Biochemist: What is the target?

Structural biologist: The bacterial UPF0102 protein COS81_04430, or possibly one domain of it. The site combines an acidic helical stretch with a hydrophobic patch near the C-terminus. All structures and binding effects here are computed, not measured.

Biochemist: The target sequence is: MQEDIMNRKVLGALGEEKAKHYFQKKGYTVVSQNYQLHHGEIDLIVRAKKQLIFVEVKTRVSGQFGLPEESITYKKAKSLMRSVKYYLSRGNFEGFSWQIDLVAINLDEQGKAERFEHFENIIGA

The starting binder, a nanobody numbered sequentially along its chain, is: QVQLVESGGGLVQAEGSLRLSCLVSGDSSRYAWMGWYRQAPGKQREFVARIFQFGRPSYADSVRGRFTISKDNSKKTLYLQMGSLQPEDTAVYYCRLRSDSGYWGQGTQVTVSS

Modelled complex:
Amino acid sequence: MQEDIMNRKVLGALGEEKAKHYFQKKGYTVVSQNYQLHHGEIDLIVRAKKQLIFVEVKTRVSGQFGLPEESITYKKAKSLMRSVKYYLSRGNFEGFSWQIDLVAINLDEQGKAERFEHFENIIGA
Amino acid sequence: QVQLVESGGGLVQAEGSLRLSCLVSGDSSRYAWMGWYRQAPGKQREFVARIFQFGRPSYADSVRGRFTISKDNSKKTLYLQMGSLQPEDTAVYYCRLRSDSGYWGQGTQVTVSS
């Protein structure tokens, strides 16, 4: 199991679970995890009252190149916005506010968070 | 294409202040984030401050509370207000813009004397 913690897929899933717990502790309900679309995915969707937050989760381990949030390119930002707009078009969200946030996590070799940072509203319409 | 030109560096005494500017030429509307990085002699380039296009700024722990990043969209300029400067802040400071690729300025030298 220690080797699996160093596996990138396992570490990404662990980061997403930490992000989920973070929002649950803040009083948000998890609407969806890993919402799949034809042209992309949304890592986490959370809700409180009439507010939706679409969350991109970026996870790195110690020694990996760059900070996790540095991987957000303009193309990725646009792709995420398209995915979010598609999601909104398929439901009845009249009167909702929404935003796209980033959670950036650096994990140690044992999968413990060395850094956990929540960036609110990183991509706008 | 985007070009970044830093200015405002120089020599300053400890506890002093400087404001760095980064003028963006070209298409400055197609980016995810902008930021400042620095490189001291013999060290790797390190993150200082970042601001997402519509988000709040974030800072390296070493500069939090002393530095303020901001942007003026009408002037297409990114700023770094540096206060309470210490000798360990001595470095070449680089502006960075992240679109689909990353752009760097040529850097501006900041030297803090004791």

What's the likely effect of p.Arg50Ser/p.Arg56Ser/p.Arg98Lys?

Structural biologist: Likely a loss in binding, with no reliable pose. In the parent, our best design so far, CDR2's Arg50 forms salt bridges with target Glu69 and Glu70, Arg56 grazes target Glu120, and CDR3's Arg98 rests on target Thr73. Removing positive charge beside glutamates may contribute.

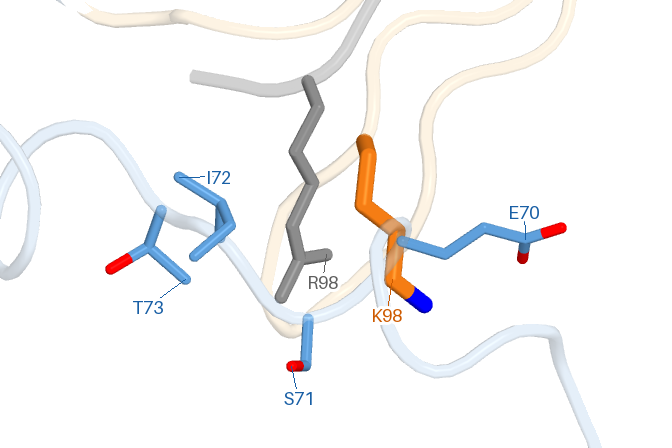
Binder edit p.Arg98Lys near target Glu70, Ile72 and Thr73, with the old side chain gray, the new orange and target residues blue. Dashes in these pictures mark polar contacts in a single prediction; the text goes by what most predictions agree on, which may be fewer bonds.

Biochemist: Which binds more tightly, p.Phe52Leu/p.Phe54Leu or the parent?

Structural biologist: The parent, by prediction; the mutant has no dependable placement. In CDR2, Phe52 sits against target Ile72, Leu102, Phe119 and Ile122, and Phe54 against target Gly124. Leucine may fill that hydrophobic patch less well than Phe52.

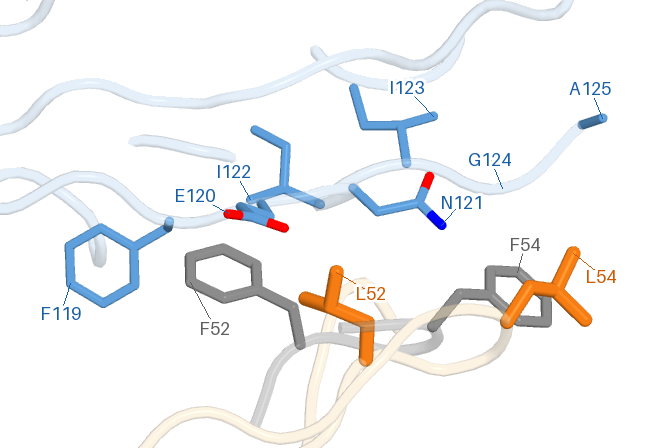
Binder edits p.Phe52Leu/p.Phe54Leu beside target Phe119 through Ala125.

Biochemist: If we make p.Arg30Asn/p.Phe52Tyr/p.Asp100Thr, do we lose affinity?

Structural biologist: Yes, predicted affinity falls, and the pose is uncertain. CDR1's Arg30 lies on target Tyr74, and CDR3's Asp100 hydrogen-bonds to the target's Lys75 backbone. Both are replaced, while Tyr52 would bring a hydroxyl into hydrophobic surroundings. Any could matter.

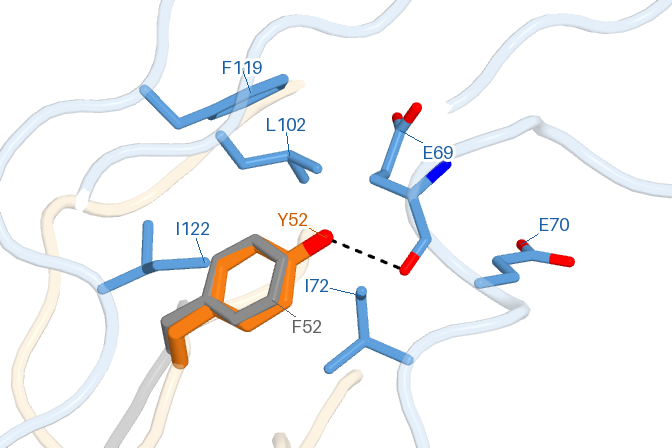
Binder edit p.Phe52Tyr among target Ile72, Leu102, Phe119 and Ile122.

Biochemist: What should p.Arg50Tyr/p.Asp100Tyr do?

Structural biologist: Probably weaken binding; no convincing complex emerges. Bulky, neutral rings replace the charged groups that engage target Glu69, Glu70 and Lys75, and may fit poorly.

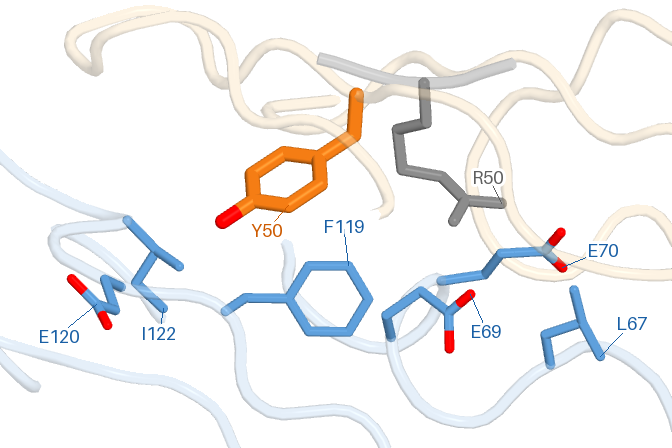
Binder edit p.Arg50Tyr near target Glu69, Glu70 and Phe119.

Biochemist: How does p.Arg30Ile/p.Phe52Leu/p.Gly55His compare with the parent?

Structural biologist: The parent is predicted to bind better, and the mutant's position is unresolved. Phe52 again loses its ring. CDR2's Gly55 skims target Glu120 and Asn121, where histidine might crowd the loop.

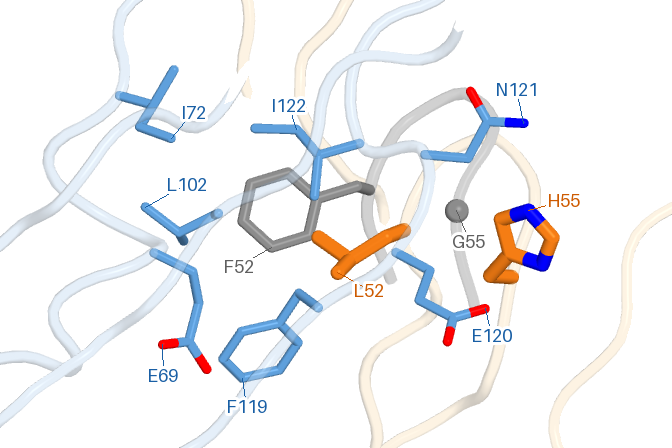
Binder edits p.Phe52Leu/p.Gly55His near target Phe119, Asn121 and Ile122.

Biochemist: Does p.Gly55Leu/p.Arg98Tyr cost affinity?

Structural biologist: Yes, in the prediction, which offers no trustworthy pose. Leucine adds bulk beside target Asn121 and restricts the backbone, while tyrosine replaces the flexible arginine against target Thr73. Either could be responsible.

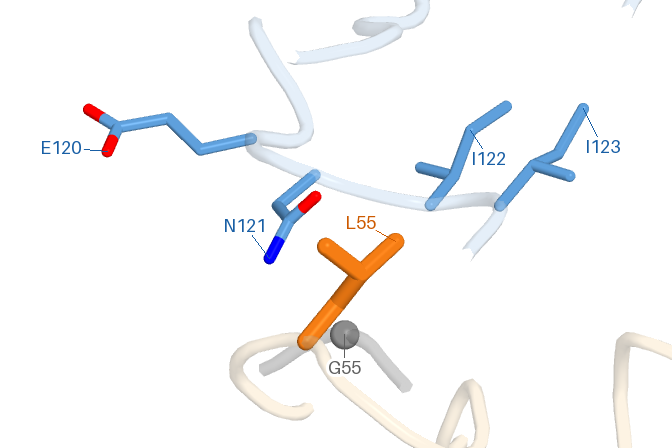
Binder edit p.Gly55Leu, overlaid on the parent's pose, near target Glu120 through Ile123.

Biochemist: What's the likely effect of p.Arg30Lys/p.Arg50Val?

Structural biologist: Likely a gain, and this becomes the parent. Lys30 keeps the contact with target Tyr74 without Arg30's close approach to the like-charged target Lys78. Val50 gives up the salt bridges but meets target Phe119. Binder Trp33 gains contact with target Glu69, and framework Tyr37 with target Leu67, although Phe52 leaves target Ile72. Less repulsion and new packing may outweigh the losses.

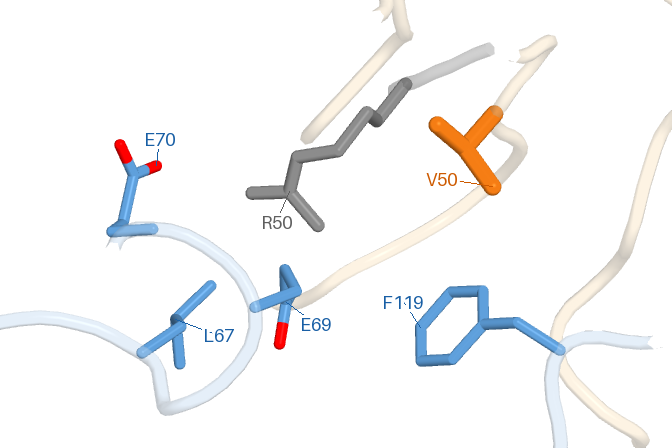
Binder edit p.Arg50Val near target Leu67, Glu69, Glu70 and Phe119.

Biochemist: Which binds better, p.Lys30Leu/p.Asp100Leu or this parent?

Structural biologist: The parent, by a wide predicted margin; the mutant cannot be placed reliably. Lys30's contact with target Tyr74 is altered, and leucine's side chain cannot reproduce Asp100's hydrogen bonds to the target's Tyr74 and Lys75 backbone.

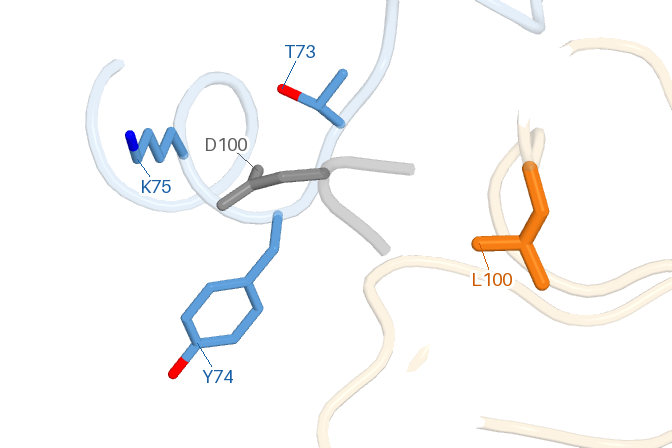
Binder edit p.Asp100Leu, overlaid on the parent's pose, beside target Thr73, Tyr74 and Lys75.

Biochemist: With p.Val50Arg/p.Phe54Leu, do we lose affinity?

Structural biologist: No, predicted affinity rises greatly, giving a new parent. Arg50 regains its salt bridge with target Glu69, while the recent Trp33 and Tyr37 gains disappear. Where Phe54 only brushed the target, Leu54 nestles against target Asn121, Ile123 and Gly124. Binder Gln53 and Leu54 both form backbone hydrogen bonds with target Ile122. The smaller side chain may let the backbones approach, so the earlier double-leucine loss more plausibly traces to position 52.

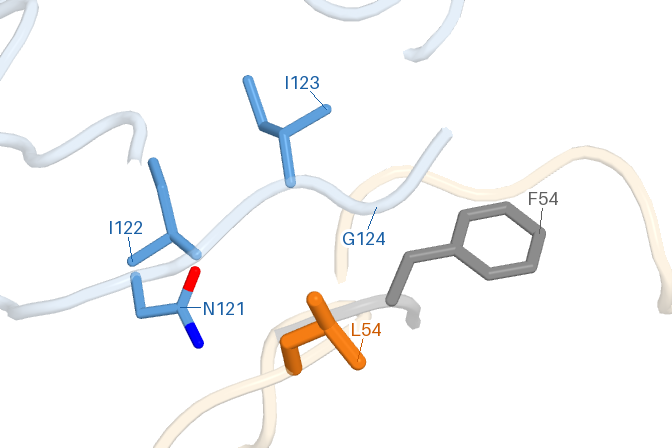
Binder edit p.Phe54Leu beside target Asn121 through Gly124.

Biochemist: What would you expect from p.Lys30Glu/p.Tyr31Asn?

Structural biologist: A likely loss in binding. Glu30 still lies on target Tyr74, and Asn31, like Tyr31, hardly reaches it. In CDR2, Gly55 loses its backbone bond to target Asn121, while Leu54 and Arg56 gain contact with target Ile122. The local contacts don't explain the loss.

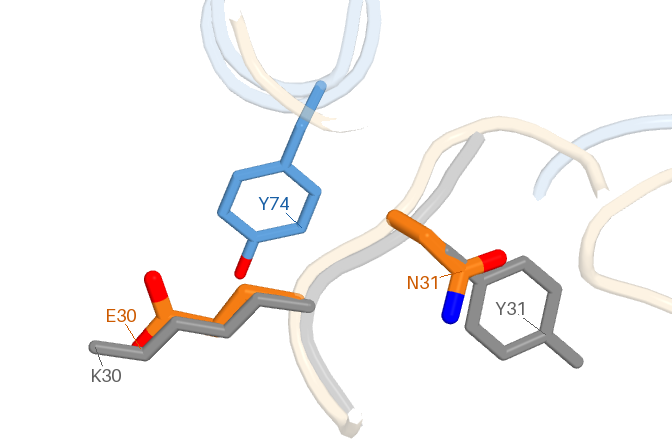
Binder edits p.Lys30Glu/p.Tyr31Asn beside target Tyr74.

Biochemist: Between p.Trp33Met/p.Ser99Leu and the parent, which holds tighter?

Structural biologist: The parent, by far, in the prediction; the mutant finds no settled pose. CDR1's Trp33 covers target Glu70 and Ile72 and hydrogen-bonds to the latter's backbone. CDR3's Ser99 pairs backbone to backbone with target Tyr74. Losing the ring or crowding that pairing could each hurt.

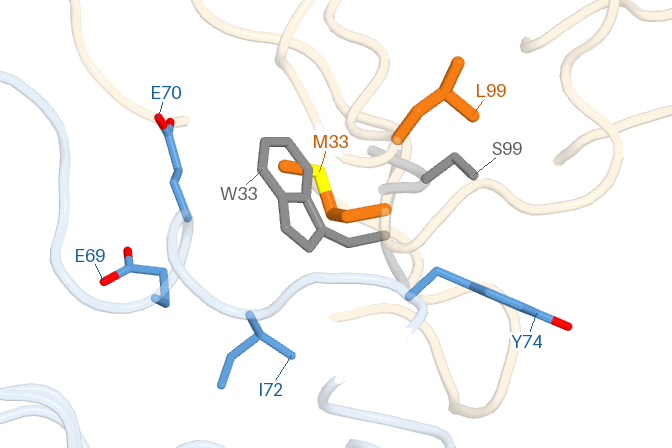
Binder edits p.Trp33Met/p.Ser99Leu near target Glu70, Ile72 and Tyr74.

Biochemist: Does affinity drop with p.Arg50His/p.Gly55Asp?

Structural biologist: Yes, steeply by prediction, with the pose in doubt. Short, mostly neutral histidine is a poor substitute in the salt bridge to target Glu69, and aspartate may disturb Gly55's backbone bond to target Asn121.

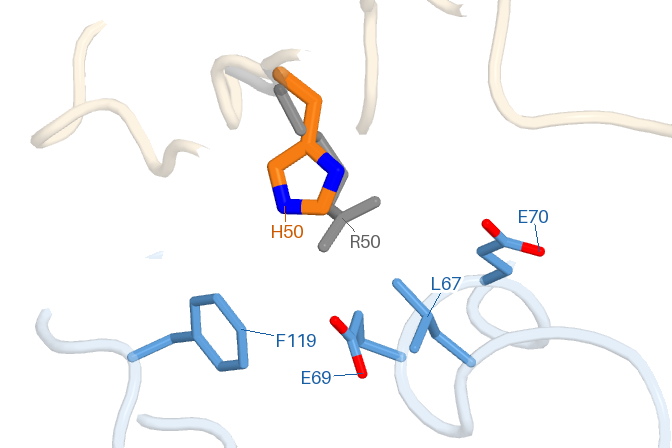
Binder edit p.Arg50His, overlaid on the parent's pose, near target Glu69 and Glu70.

Biochemist: What's the likely effect of p.Phe52Val/p.Arg98Ser/p.Asp100Val?

Structural biologist: Likely a large loss, without a credible pose. Val52 is probably too short to span target Leu102, Phe119 and Ile122, but the edits also replace the side chains meeting target Thr73 and Lys75.

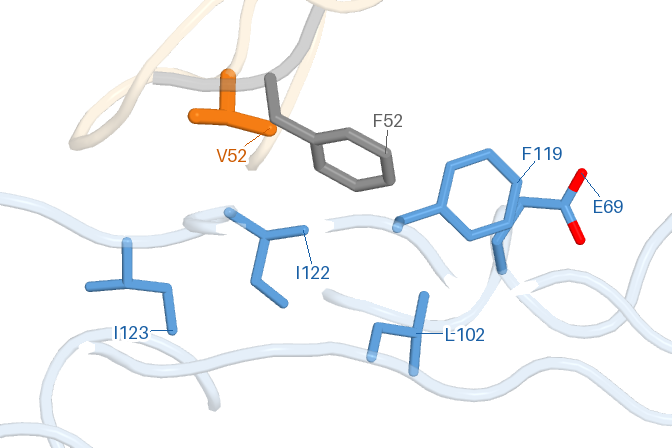
Binder edit p.Phe52Val facing target Leu102, Phe119 and Ile122.

Biochemist: Does p.Ala32Arg/p.Leu54Gln or the parent bind better?

Structural biologist: The parent is predicted to be much stronger, and the mutant's placement is unclear. CDR1's Ala32 tucks against target Ile72 and Thr73, perhaps leaving no room for arginine. Glutamine would put a polar group against target Ile123.

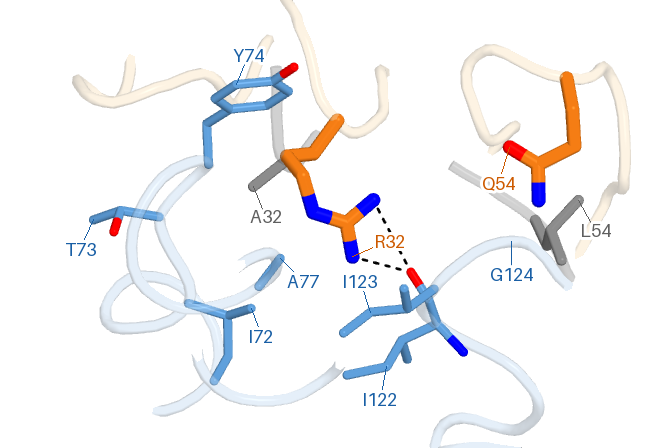
Binder edits p.Ala32Arg/p.Leu54Gln near target Ile72, Thr73 and Ile123.

Biochemist: If we make p.Trp33Phe/p.Ser58Asn/p.Gly102Ser, do we lose affinity?

Structural biologist: No, the predicted gain is large, and this becomes the parent. Phe33 still covers target Glu70 and Ile72, though without tryptophan's hydrogen bond. Binder Arg98 leaves target Thr73 and bonds to the target's Glu70 and Ile72 backbone, perhaps using space the smaller ring frees. CDR2's Asn58 touches target Phe119 as serine did, and CDR3's position 102 has no stable contact either way. The credit is not separable.

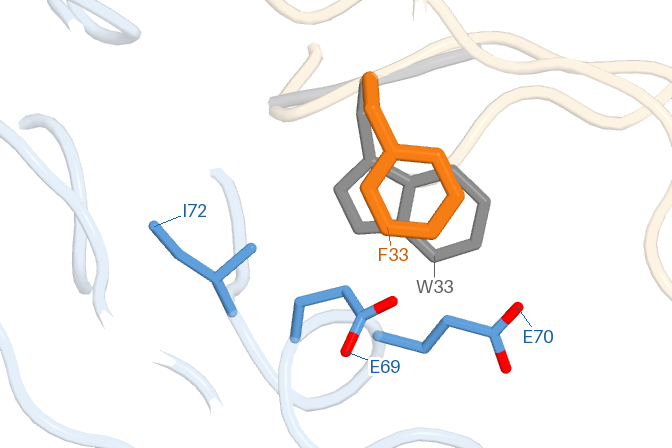
Binder edit p.Trp33Phe beside target Glu69, Glu70 and Ile72.

Biochemist: What is p.Tyr31Leu/p.Arg96Phe likely to do?

Structural biologist: Probably weaken binding greatly. Position 31 stays marginal to target Tyr74, but CDR3's Arg96 forms a salt bridge with target Glu70, whereas Phe96 makes no lasting contact. Phe33 and Arg98 also lose hold of target Ile72, suggesting that the bridge helps seat this region.

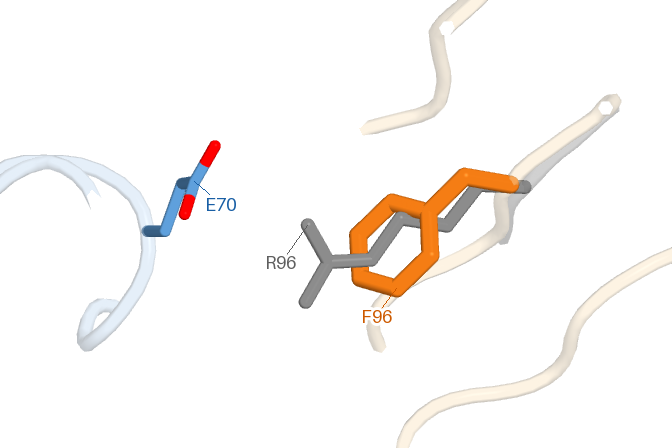
Binder edit p.Arg96Phe near target Glu70.

Biochemist: Which is tighter, p.Leu54Ile/p.Asn58Glu/p.Arg98Val or the parent?

Structural biologist: The parent, by a large computed margin. Ile54 and neighboring Gln53 lose their backbone bonds to target Ile122, possibly because isoleucine branches so near the main chain. Val98 cannot make arginine's bonds to the target's Glu70 and Ile72 backbone. Glu58 still touches target Phe119.

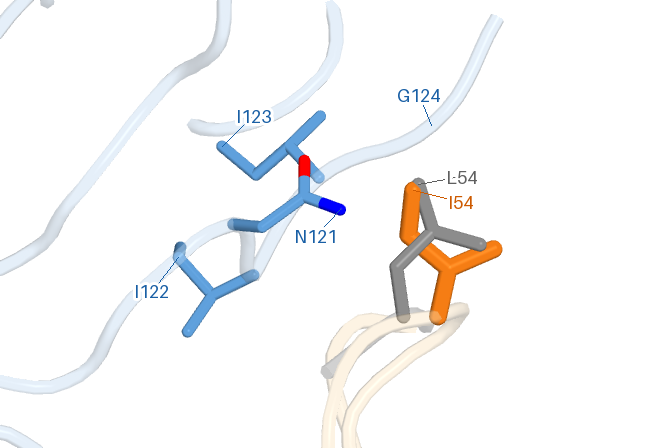
Binder edit p.Leu54Ile beside target Asn121 through Gly124.

Biochemist: Would p.Tyr31Ser/p.Arg50Asn lower affinity?

Structural biologist: Yes, sharply in the prediction, leaving no reliable pose. Tyr31 only grazes target Tyr74. Arg50 bridges target Glu69 and Glu70, despite the nearby target Arg115, and asparagine offers neither that charge nor valine's hydrophobic surface.

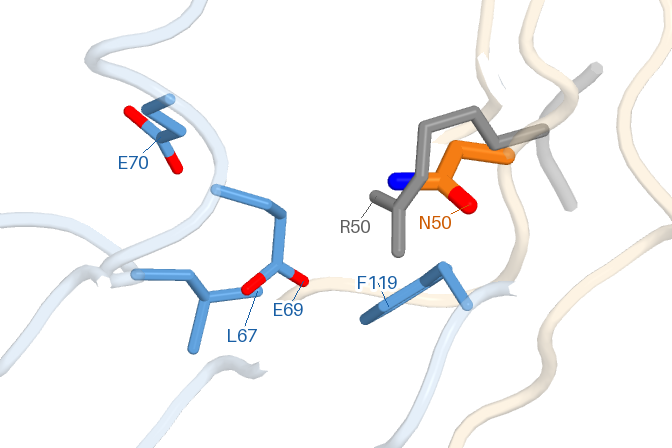
Binder edit p.Arg50Asn near target Glu69, Glu70 and Phe119.

Biochemist: What's the likely effect of p.Leu54Phe/p.Ser99Asp?

Structural biologist: Likely a large loss. Asp99 keeps the backbone bond to target Tyr74. Phe54 still touches target Ile123 and Gly124, but both it and Gln53 lose their backbone bonds to target Ile122. That supports the idea that the ring holds the backbones apart, though Asp99 may contribute.

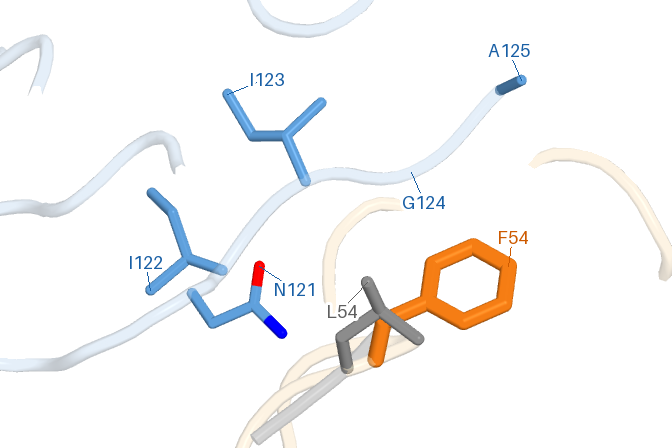
Binder edit p.Leu54Phe beside target Asn121 through Ala125.

Biochemist: Which design is best overall?

Structural biologist: The one carrying p.Arg30Lys/p.Trp33Phe/p.Phe54Leu/p.Ser58Asn/p.Gly102Ser. It is predicted to bind far better than the start, with a confidently modelled interface.

Its sequence is: QVQLVESGGGLVQAEGSLRLSCLVSGDSSKYAFMGWYRQAPGKQREFVARIFQLGRPNYADSVRGRFTISKDNSKKTLYLQMGSLQPEDTAVYYCRLRSDSSYWGQGTQVTVSS

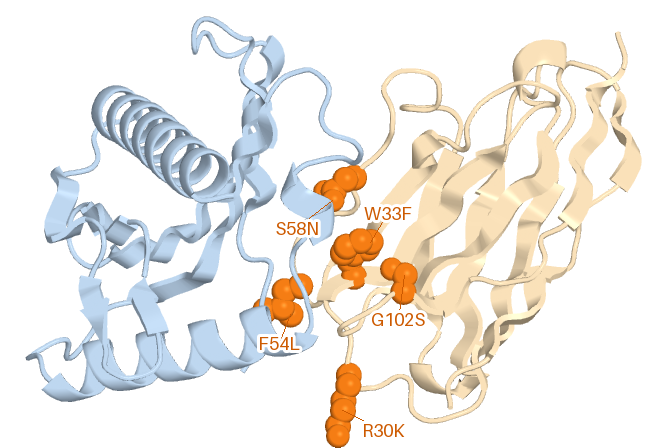
The final complex, with the target pale blue, the binder pale orange and side chains differing from the start as orange spheres.

Biochemist: So what does this target want from a binder?

Structural biologist: The predictions favor positive charge facing the target's Glu69 and Glu70, supplied by binder Arg50 and Arg96, although valine at 50 works in one setting. They favor Phe52 on the hydrophobic patch of target Leu102, Phe119 and Ile122, and Phe33 over target Glu70 and Ile72.

They also favor bonds to the target's backbone. Leu54 and Gly55 appear to let CDR2 pair with target Asn121 and Ile122, while binder Arg98, Ser99 and Asp100 engage the target's Glu70, Ile72, Tyr74 and Lys75. Binder Lys30 rests on target Tyr74, and framework Tyr37 and Phe47 meet target Glu70 and Leu67, respectively.

They disfavor added bulk at binder positions 32 and 55, phenylalanine or isoleucine at 54, and replacing Phe52, Arg96, Arg98 or Asp100. Every mutant combines edits, so these preferences for single positions remain inferences.